# Nanobody replacements against a sigma-70 region 4 protein

The target is an RNA polymerase sigma-70 region 4 domain-containing protein from Lachnospiraceae. Its site is mostly helical, with nonpolar patches beside acidic and basic side chains.

Target sequence: MGEQSFDVTKSLSAKQYLEQLEIIDVKIRQMEEELESLRSNVCSVGSVEYGREKVQTSRSNDPLGHAVTKYVALHDEIREGMNRFADIKHQVVKEIQSLNNVNHIQVLFKVYVQYKSLKAASNEMGMSYQYVRKIHQSALDAFKSMHPDMRYLT

Starting nanobody: EVQLVESGGGLVQAGGSLRLSCAASGFTFSKYASYWYRQAPGKEREWVAAISIVGITFYADSVKGRFTISRDNSKNTVYLQMNSLKPEDTAVYYCNVARRGLFSPPESYWGQGTQVTVSS

Here is the predicted structure of the unmutated complex.
Amino acid sequence: MGEQSFDVTKSLSAKQYLEQLEIIDVKIRQMEEELESLRSNVCSVGSVEYGREKVQTSRSNDPLGHAVTKYVALHDEIREGMNRFADIKHQVVKEIQSLNNVNHIQVLFKVYVQYKSLKAASNEMGMSYQYVRKIHQSALDAFKSMHPDMRYLT
Amino acid sequence: EVQLVESGGGLVQAGGSLRLSCAASGFTFSKYASYWYRQAPGKEREWVAAISIVGITFYADSVKGRFTISRDNSKNTVYLQMNSLKPEDTAVYYCNVARRGLFSPPESYWGQGTQVTVSS
Repeated sequence: MGEQSFDVTKSLSAKQYLEQLEIIDVKIRQMEEELESLRSNVCSVGSVEYGREKVQTSRSNDPLGHAVTKYVALHDEIREGMNRFADIKHQVVKEIQSLNNVNHIQVLFKVYVQYKSLKAASNEMGMSYQYVRKIHQSALDAFKSMHPDMRYLT
Repeated sequence: EVQLVESGGGLVQAGGSLRLSCAASGFTFSKYASYWYRQAPGKEREWVAAISIVGITFYADSVKGRFTISRDNSKNTVYLQMNSLKPEDTAVYYCNVARRGLFSPPESYWGQGTQVTVSS
């Protein structure tokens, strides 16, 4: 009674699946910038000047506590995100490397792992842009054939 | 099922010491930051100490230098060593764990609290 089980609710195109790497990377970098701002707030504890702002301290009994809890939460989120991104990236690279065509492997790695434009990839591969566009599309088709159950990485 | 159980509270004279423990079960403790809070009668709950998943610690000004937070992931436990206790430290102490993840919804759990009473 073996029965295939297939979830059809979240099947992505190869392009959508592979584009997730850059999106995750951008989100992590934006969180790192936010963390830098939060660290400045923790270091400048309680000294929010500008006239009468000292008055609102009566409502914020715990300004350091609020700042610290936000900092710790974001710090740990970034740490977990970076570790999981490394694993996700490794997984996707192995999926790309499972393809049978060297040109498919090269174009997908340059575009989706190294975040290069097709034009930059074509220059590095020593091929015309139009030819690399064809290689890119056939690479996406081959990737979908090899890995048909593509899902959100997050 | 998720559980956080505080222990180690009690009555102690000013200047004394207590060590609180918070034992966790039912989740992957090592993925959660840990916090201690306290609430004195008639007051709002206030943050006391924090420890990140990598062991970085933070303290409220009122306890800095007297209290030490630590964690032992092998025992799923967070500790609060309280030295040089003052009557102002009298409160119910609560353990809290929390995480926010890029890949999962935020989660937070609270213990039931343990009473600490510091007599003069």

All structures and binding outcomes here are computed estimates, not measurements. Each step modifies the reference, the best design so far. Target residues are labelled as such; all others are the binder's, numbered sequentially rather than by an antibody scheme.

## Step 1: Ala33→Ser, Gly101→Ser

Ala33 in CDR1 grazes target Val72 and Asp76, and Gly101 in CDR3 grazes target Glu77 and Glu80. Predicted target engagement improves, and the pair enters the reference. Ser101 hydrogen-bonds to target Glu80, and Leu102 gains contact with target Lys27. Pairing a hydroxyl with a carboxylate plausibly helps, though Ser33 may also contribute.

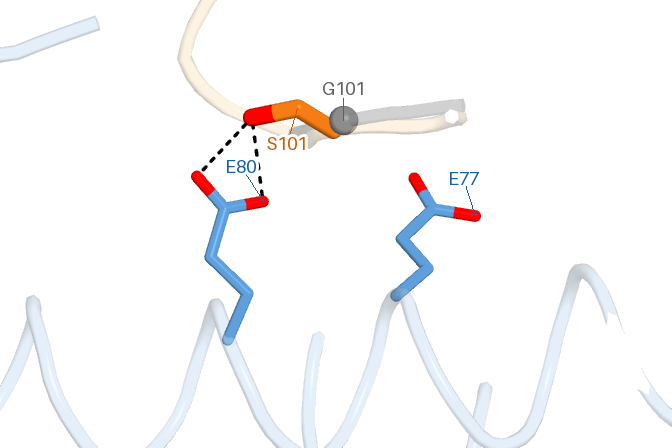
Gly101→Ser beside target Glu77 and Glu80, with the old residue gray, the new orange and the target's residues blue. These views use one predicted model apiece and draw its polar contacts as dashes; some don't hold up in repeat predictions, and the text doesn't count them.

## Step 2: Tyr35→Asn, Ser52→Ile, Tyr59→Leu, Leu102→Phe

Tyr35 rests on target Thr69 and Val72, and Leu102 on target Lys27, Ile28 and Met31. Ser52 and Tyr59 in CDR2 make marginal contact. This variant is predicted to bind far less well. It has no reliable modelled placement, so the cause is unresolved.

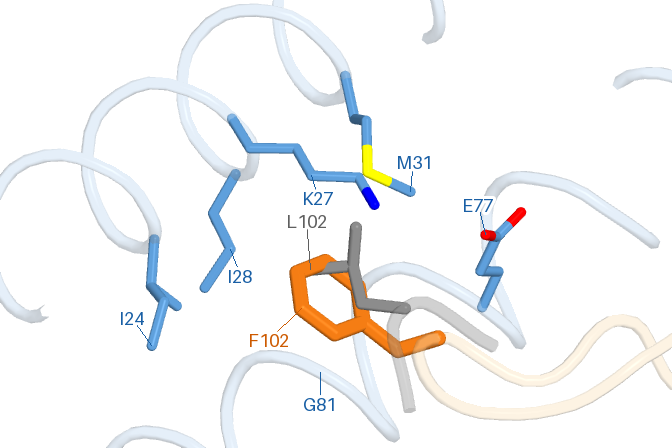
Leu102→Phe among target Lys27, Ile28 and Met31.

## Step 3: Ile53→Thr, Val54→Asn

In CDR2, Ile53 lies against target Asp76 and bonds to it through the backbone, while Val54 meets target Arg79. With these replacements, predicted binding goes up, and both are kept. Thr53 adds a side-chain hydrogen bond to target Asp76, and Asn54 preserves valine's contact. Polar groups probably suit this charged patch better.

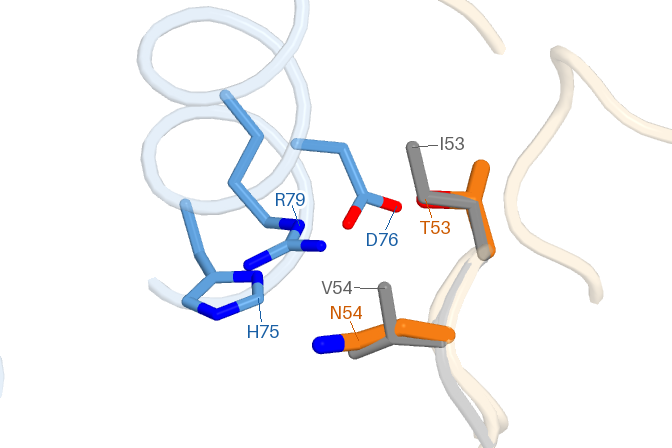
Ile53→Thr and Val54→Asn beside target His75, Asp76 and Arg79.

## Step 4: Arg100→Gln, Ser101→Glu

Arg100 touches target Ala73 and forms a salt bridge with target Glu77; Ser101 bonds to target Glu80. Modelled engagement falls sharply. Gln100 offers only a neutral hydrogen bond in place of the bridge, and Glu101 puts negative charge beside target Glu80. That mismatch likely outweighs a new salt bridge from Lys31 to target Glu80.

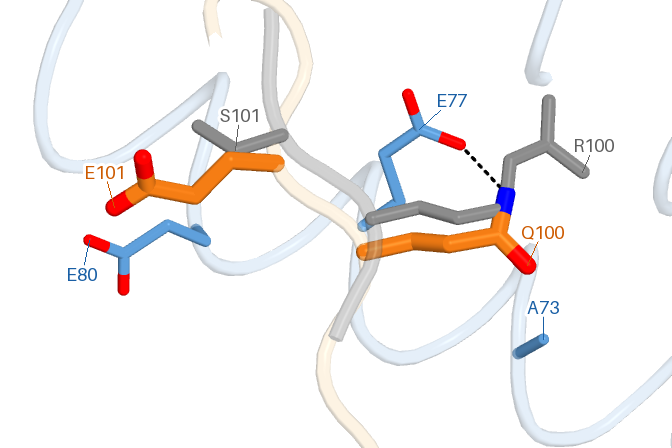
Arg100→Gln and Ser101→Glu near target Ala73, Glu77 and Glu80.

## Step 5: Tyr35→Phe, Arg100→Ala

Tyr35 covers target Thr69 and Val72, and Arg100 pairs with target Glu77. The variant is expected to be much less able to bind. Phe35 keeps the packing and Tyr37 gains a hydrogen bond to target Thr69, but Ala100 cannot form a salt bridge. That loss is the likelier cause, although it is not isolated.

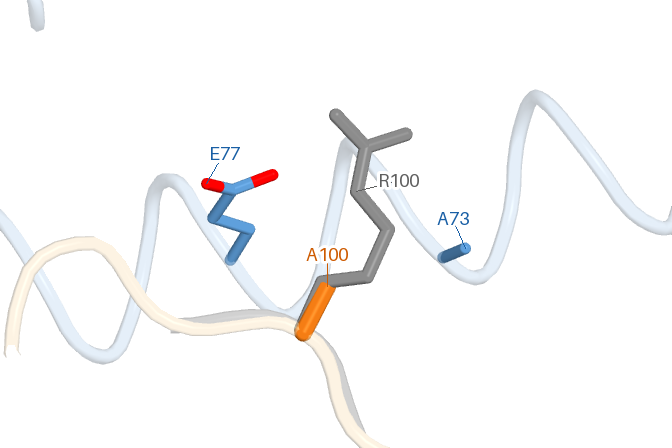
Arg100→Ala beside target Ala73 and Glu77.

## Step 6: Ser33→Ala, Tyr35→Phe, Arg100→Phe, Phe103→Asn

Phe103 sits among target Ile24, Gly81, Arg84, Ile88 and Thr154. Ser33 hardly reaches the target, while Tyr35 and Arg100 hold the contacts just described. Computed binding drops steeply, and no dependable pose emerges. Removing both a charge and an aromatic contact from CDR3 may be responsible.

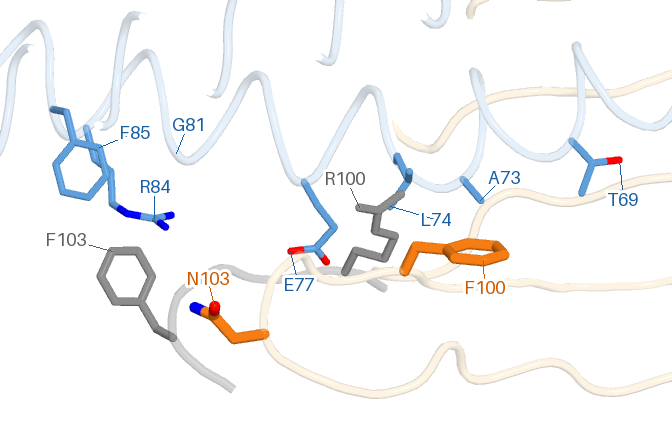
Arg100→Phe and Phe103→Asn near target Ala73, Glu77, Gly81 and Arg84.

## Step 7: Ser52→His, Ser101→Gly

Ser52 skims target Val72, His75 and Asp76, and Ser101 bonds to target Glu80. Predicted engagement is greatly reduced. The placement is uncertain, but histidine could crowd the helix, and glycine could loosen CDR3.

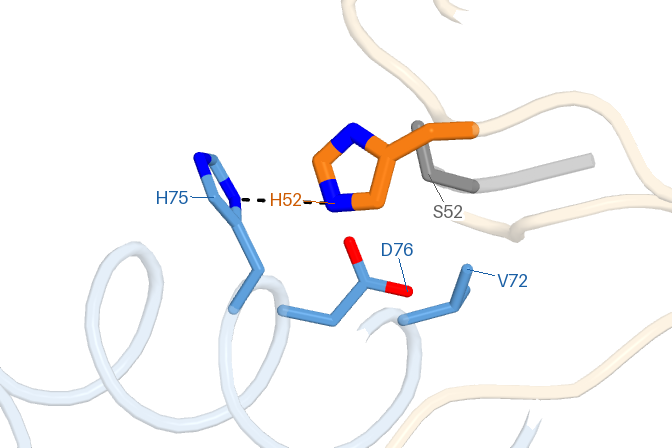
Ser52→His beside target Val72, His75 and Asp76.

## Step 8: Thr53→Ser, Ser101→Thr

Thr53 both bonds to and presses against target Asp76, while Ser101 bonds to target Glu80. This variant is predicted to bind far more weakly. Ser53 hydrogen-bonds to target Asp76 and Arg79 but loses the packing, and Thr101 touches target Glu80 without bonding. One methyl group leaves and another arrives, so precise fit seems to matter, though these contacts hardly explain so large a drop.

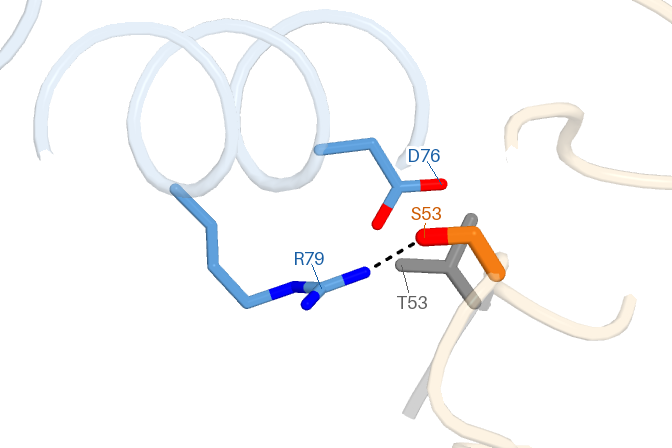
Thr53→Ser beside target Asp76 and Arg79.

## Step 9: Tyr35→Asp, Ser52→Pro, Phe58→Leu, Tyr59→Phe

Phe58 in CDR2 spans target Val42, Val68, Tyr71 and Val72, adjoining the patch under Tyr35. Ser52 and Tyr59 touch only lightly. Predicted binding goes down heavily, with no trustworthy pose. Lost aromatic coverage or a proline-distorted CDR2 are possible causes.

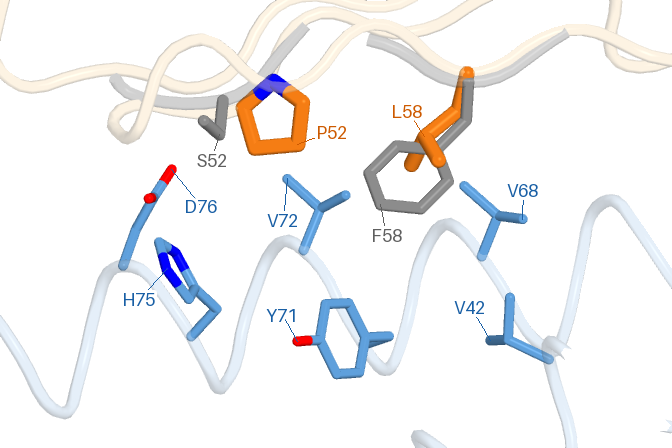
Phe58→Leu and Ser52→Pro, overlaid on the reference pose, near target Val68, Tyr71, Val72 and Asp76.

## Step 10: Ala50→Pro, Phe103→Lys

Ala50 in CDR2 brushes target Val68 and Val72, and Phe103 lies against target Arg84, Ile88 and their neighbours. Modelled engagement is much poorer, and the complex cannot be placed reliably. Lysine may be repelled by target Arg84, and proline may disturb the binder's backbone.

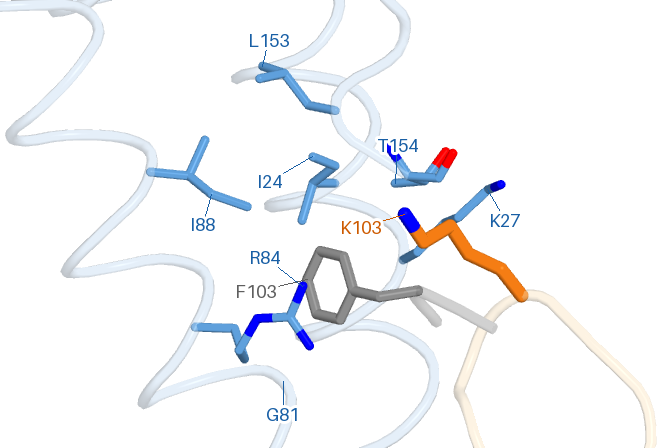
Phe103→Lys, overlaid on the reference pose, among target Ile24, Arg84 and Ile88.

## Step 11: Ile56→Leu, Ala98→Phe, Arg99→His, Phe103→Trp

Ile56 in CDR2 touches target His75. In CDR3, Ala98 has no steady partner, Arg99 bridges to target Glu80 but lies near positive target Arg84, and Phe103 occupies the patch around target Ile88. The variant is predicted to bind better and becomes the reference.

Leu56 keeps isoleucine's contact, and Phe98 reaches target Ala73. His99 hydrogen-bonds to target Glu80, which Ser101 now only touches. Trp103 loses target Ile24 but bonds to the backbone of target Leu153. Added packing, reduced repulsion and the indole's hydrogen bond could each contribute.

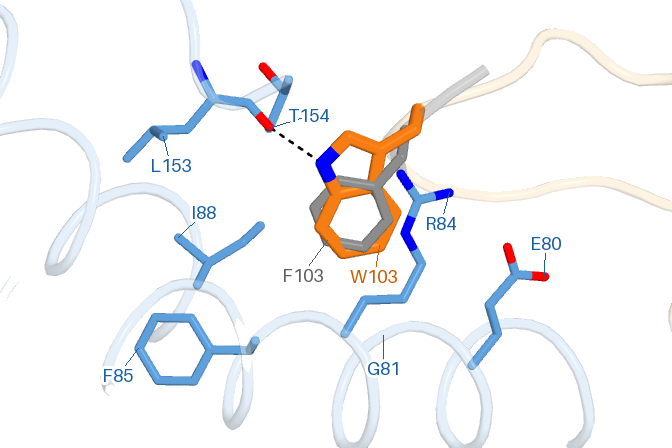
Phe103→Trp among target Arg84, Ile88, Leu153 and Thr154.

## Step 12: Ser52→Asn, Phe58→Ser

Ser52 lies just within reach of target Asp76, and Phe58 covers the patch around target Val68 and Tyr71. With this pair, computed binding goes down. Asn52 gains a hydrogen bond to target Asp76, but Ser58 merely grazes target Val68, and Trp47 and Leu56 lose target Leu64 and His75, respectively. The lost nonpolar packing probably outweighs the gains.

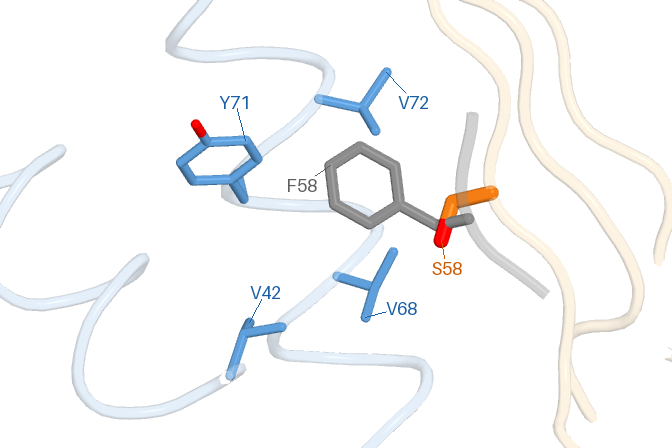
Phe58→Ser beside target Val42, Val68, Tyr71 and Val72.

## Step 13: Asn54→Val, Trp103→Phe

Asn54 meets target Arg79, and Trp103 bonds to the backbone of target Leu153. Predicted engagement is reduced relative to the reference. Val54 keeps its contact, whereas Phe103 lacks the hydrogen bond and loses target Gly81. This suggests a role for tryptophan, though lost polarity at binder position 54 may also count.

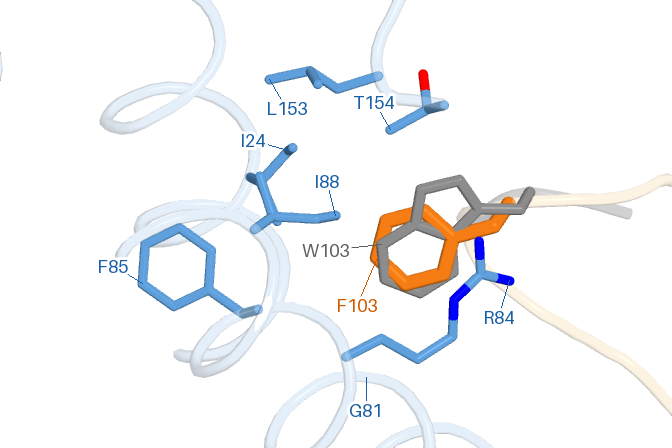
Trp103→Phe among target Gly81, Arg84, Ile88 and Leu153.

## Step 14: Phe98→Ile, Leu102→Glu

Phe98 rests on target Ala73, and Leu102 on target Lys27, Ile28 and Met31. The variant is expected to bind much less well. Glu102 gains a salt bridge to target Lys27 and a backbone hydrogen bond to target Glu77, but gives up leucine's packing. Ile98 makes little contact, and Trp103 loses target Ile88 and Leu153. The new polar contacts apparently cannot repay these losses.

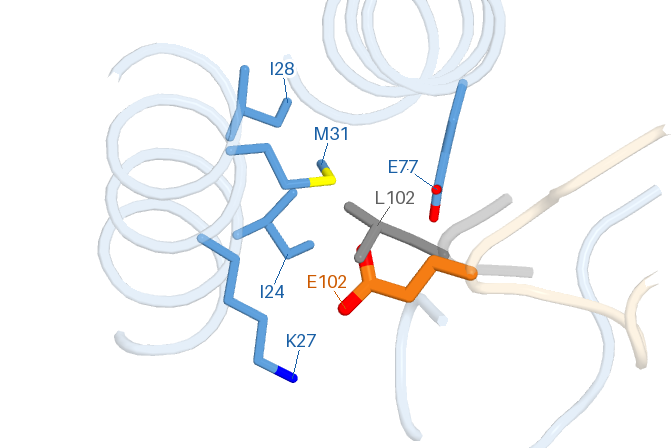
Leu102→Glu among target Lys27, Ile28, Met31 and Glu77.

## Step 15: Phe58→His, Arg100→Tyr

Phe58 spans the patch around target Val68, and Arg100 pairs with target Glu77. After these replacements, predicted binding falls a long way. His58 retains only target Val72. Tyr100 lies on target Ala73, Leu74 and Glu77 without a salt bridge, and His99 loses its bond to target Glu80. New contacts with target Thr69 seem insufficient compensation.

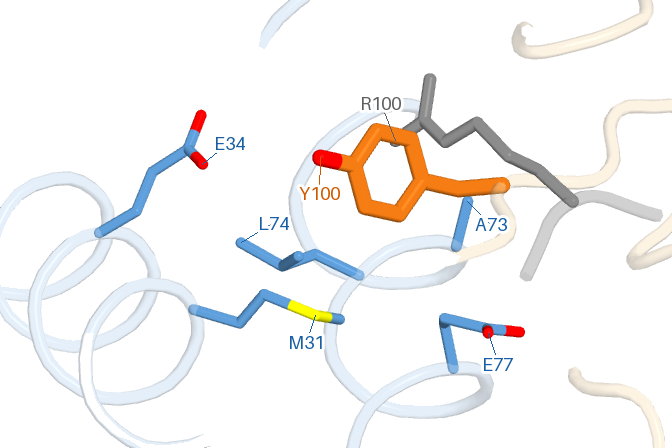
Arg100→Tyr beside target Ala73, Leu74 and Glu77.

## Step 16: Ser33→Ala, Asn54→Val, His99→Arg, Trp103→Phe

Ser33 makes slight contact, Asn54 touches target Arg79, and His99 and Trp103 bond to target Glu80 and Leu153, respectively. Modelled engagement decreases. Arg99 regains its salt bridge, and Ser101 its hydrogen bond, to target Glu80. However, arginine again approaches target Arg84, and Phe103 cannot make tryptophan's hydrogen bond. Either could contribute to the decline.

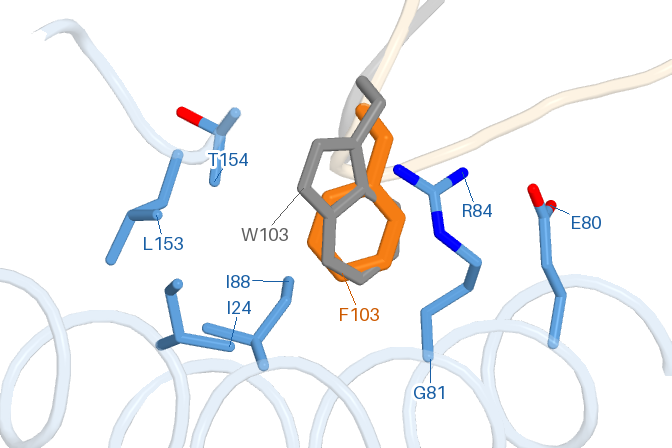
Trp103→Phe near target Glu80, Arg84, Ile88 and Leu153.

## Step 17: Ser52→Phe, Arg100→His

Ser52 skims target Val72, His75 and Asp76, while Arg100 bridges to target Glu77. This variant is predicted to be far less able to bind. Without a reliable pose, crowding by phenylalanine and loss of positive charge remain conjectures.

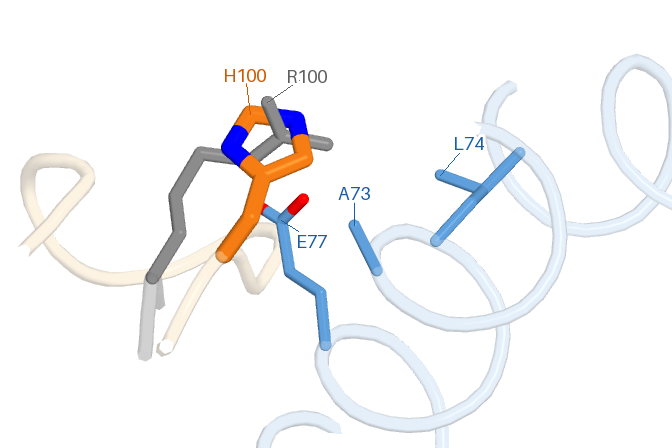
Arg100→His, overlaid on the reference pose, beside target Ala73, Leu74 and Glu77.

## The resulting design

The best design is the reference from step 11, which also carries the replacements of steps 1 and 3. It is predicted to bind far better than the start, with a confidently modelled interface.

Final sequence: EVQLVESGGGLVQAGGSLRLSCAASGFTFSKYSSYWYRQAPGKEREWVAAISTNGLTFYADSVKGRFTISRDNSKNTVYLQMNSLKPEDTAVYYCNVFHRSLWSPPESYWGQGTQVTVSS

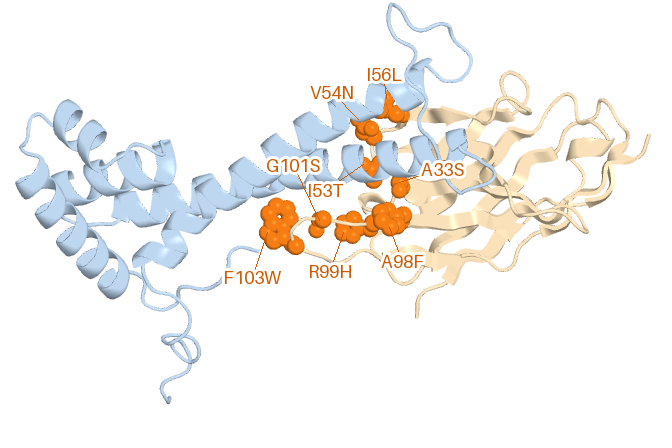
The final complex, with the target pale blue, the binder pale orange and side chains that differ from the start as orange spheres.

## What this target wants

The predictions favor aromatic coverage around target Val68 and Val72, supplied by Tyr35, Phe58 and framework Trp47. They also favor nonpolar Leu102 against target Ile28 and Met31, and Trp103, which both covers target Ile88 and bonds to the backbone of target Leu153. Leu56 and Phe98 extend the packing.

Along the target's acidic stretch, they favor polar partners: Thr53 for target Asp76, with Asn54 alongside, positive Arg100 for target Glu77, and His99 and small Ser101 for target Glu80.

They disfavor acidic residues at binder positions 101 and 102, bulk at 52, proline at 50 or 52, smaller side chains at 58 or 103, and any tested replacement of Arg100. Because every step combines replacements, these preferences for single positions remain inferences.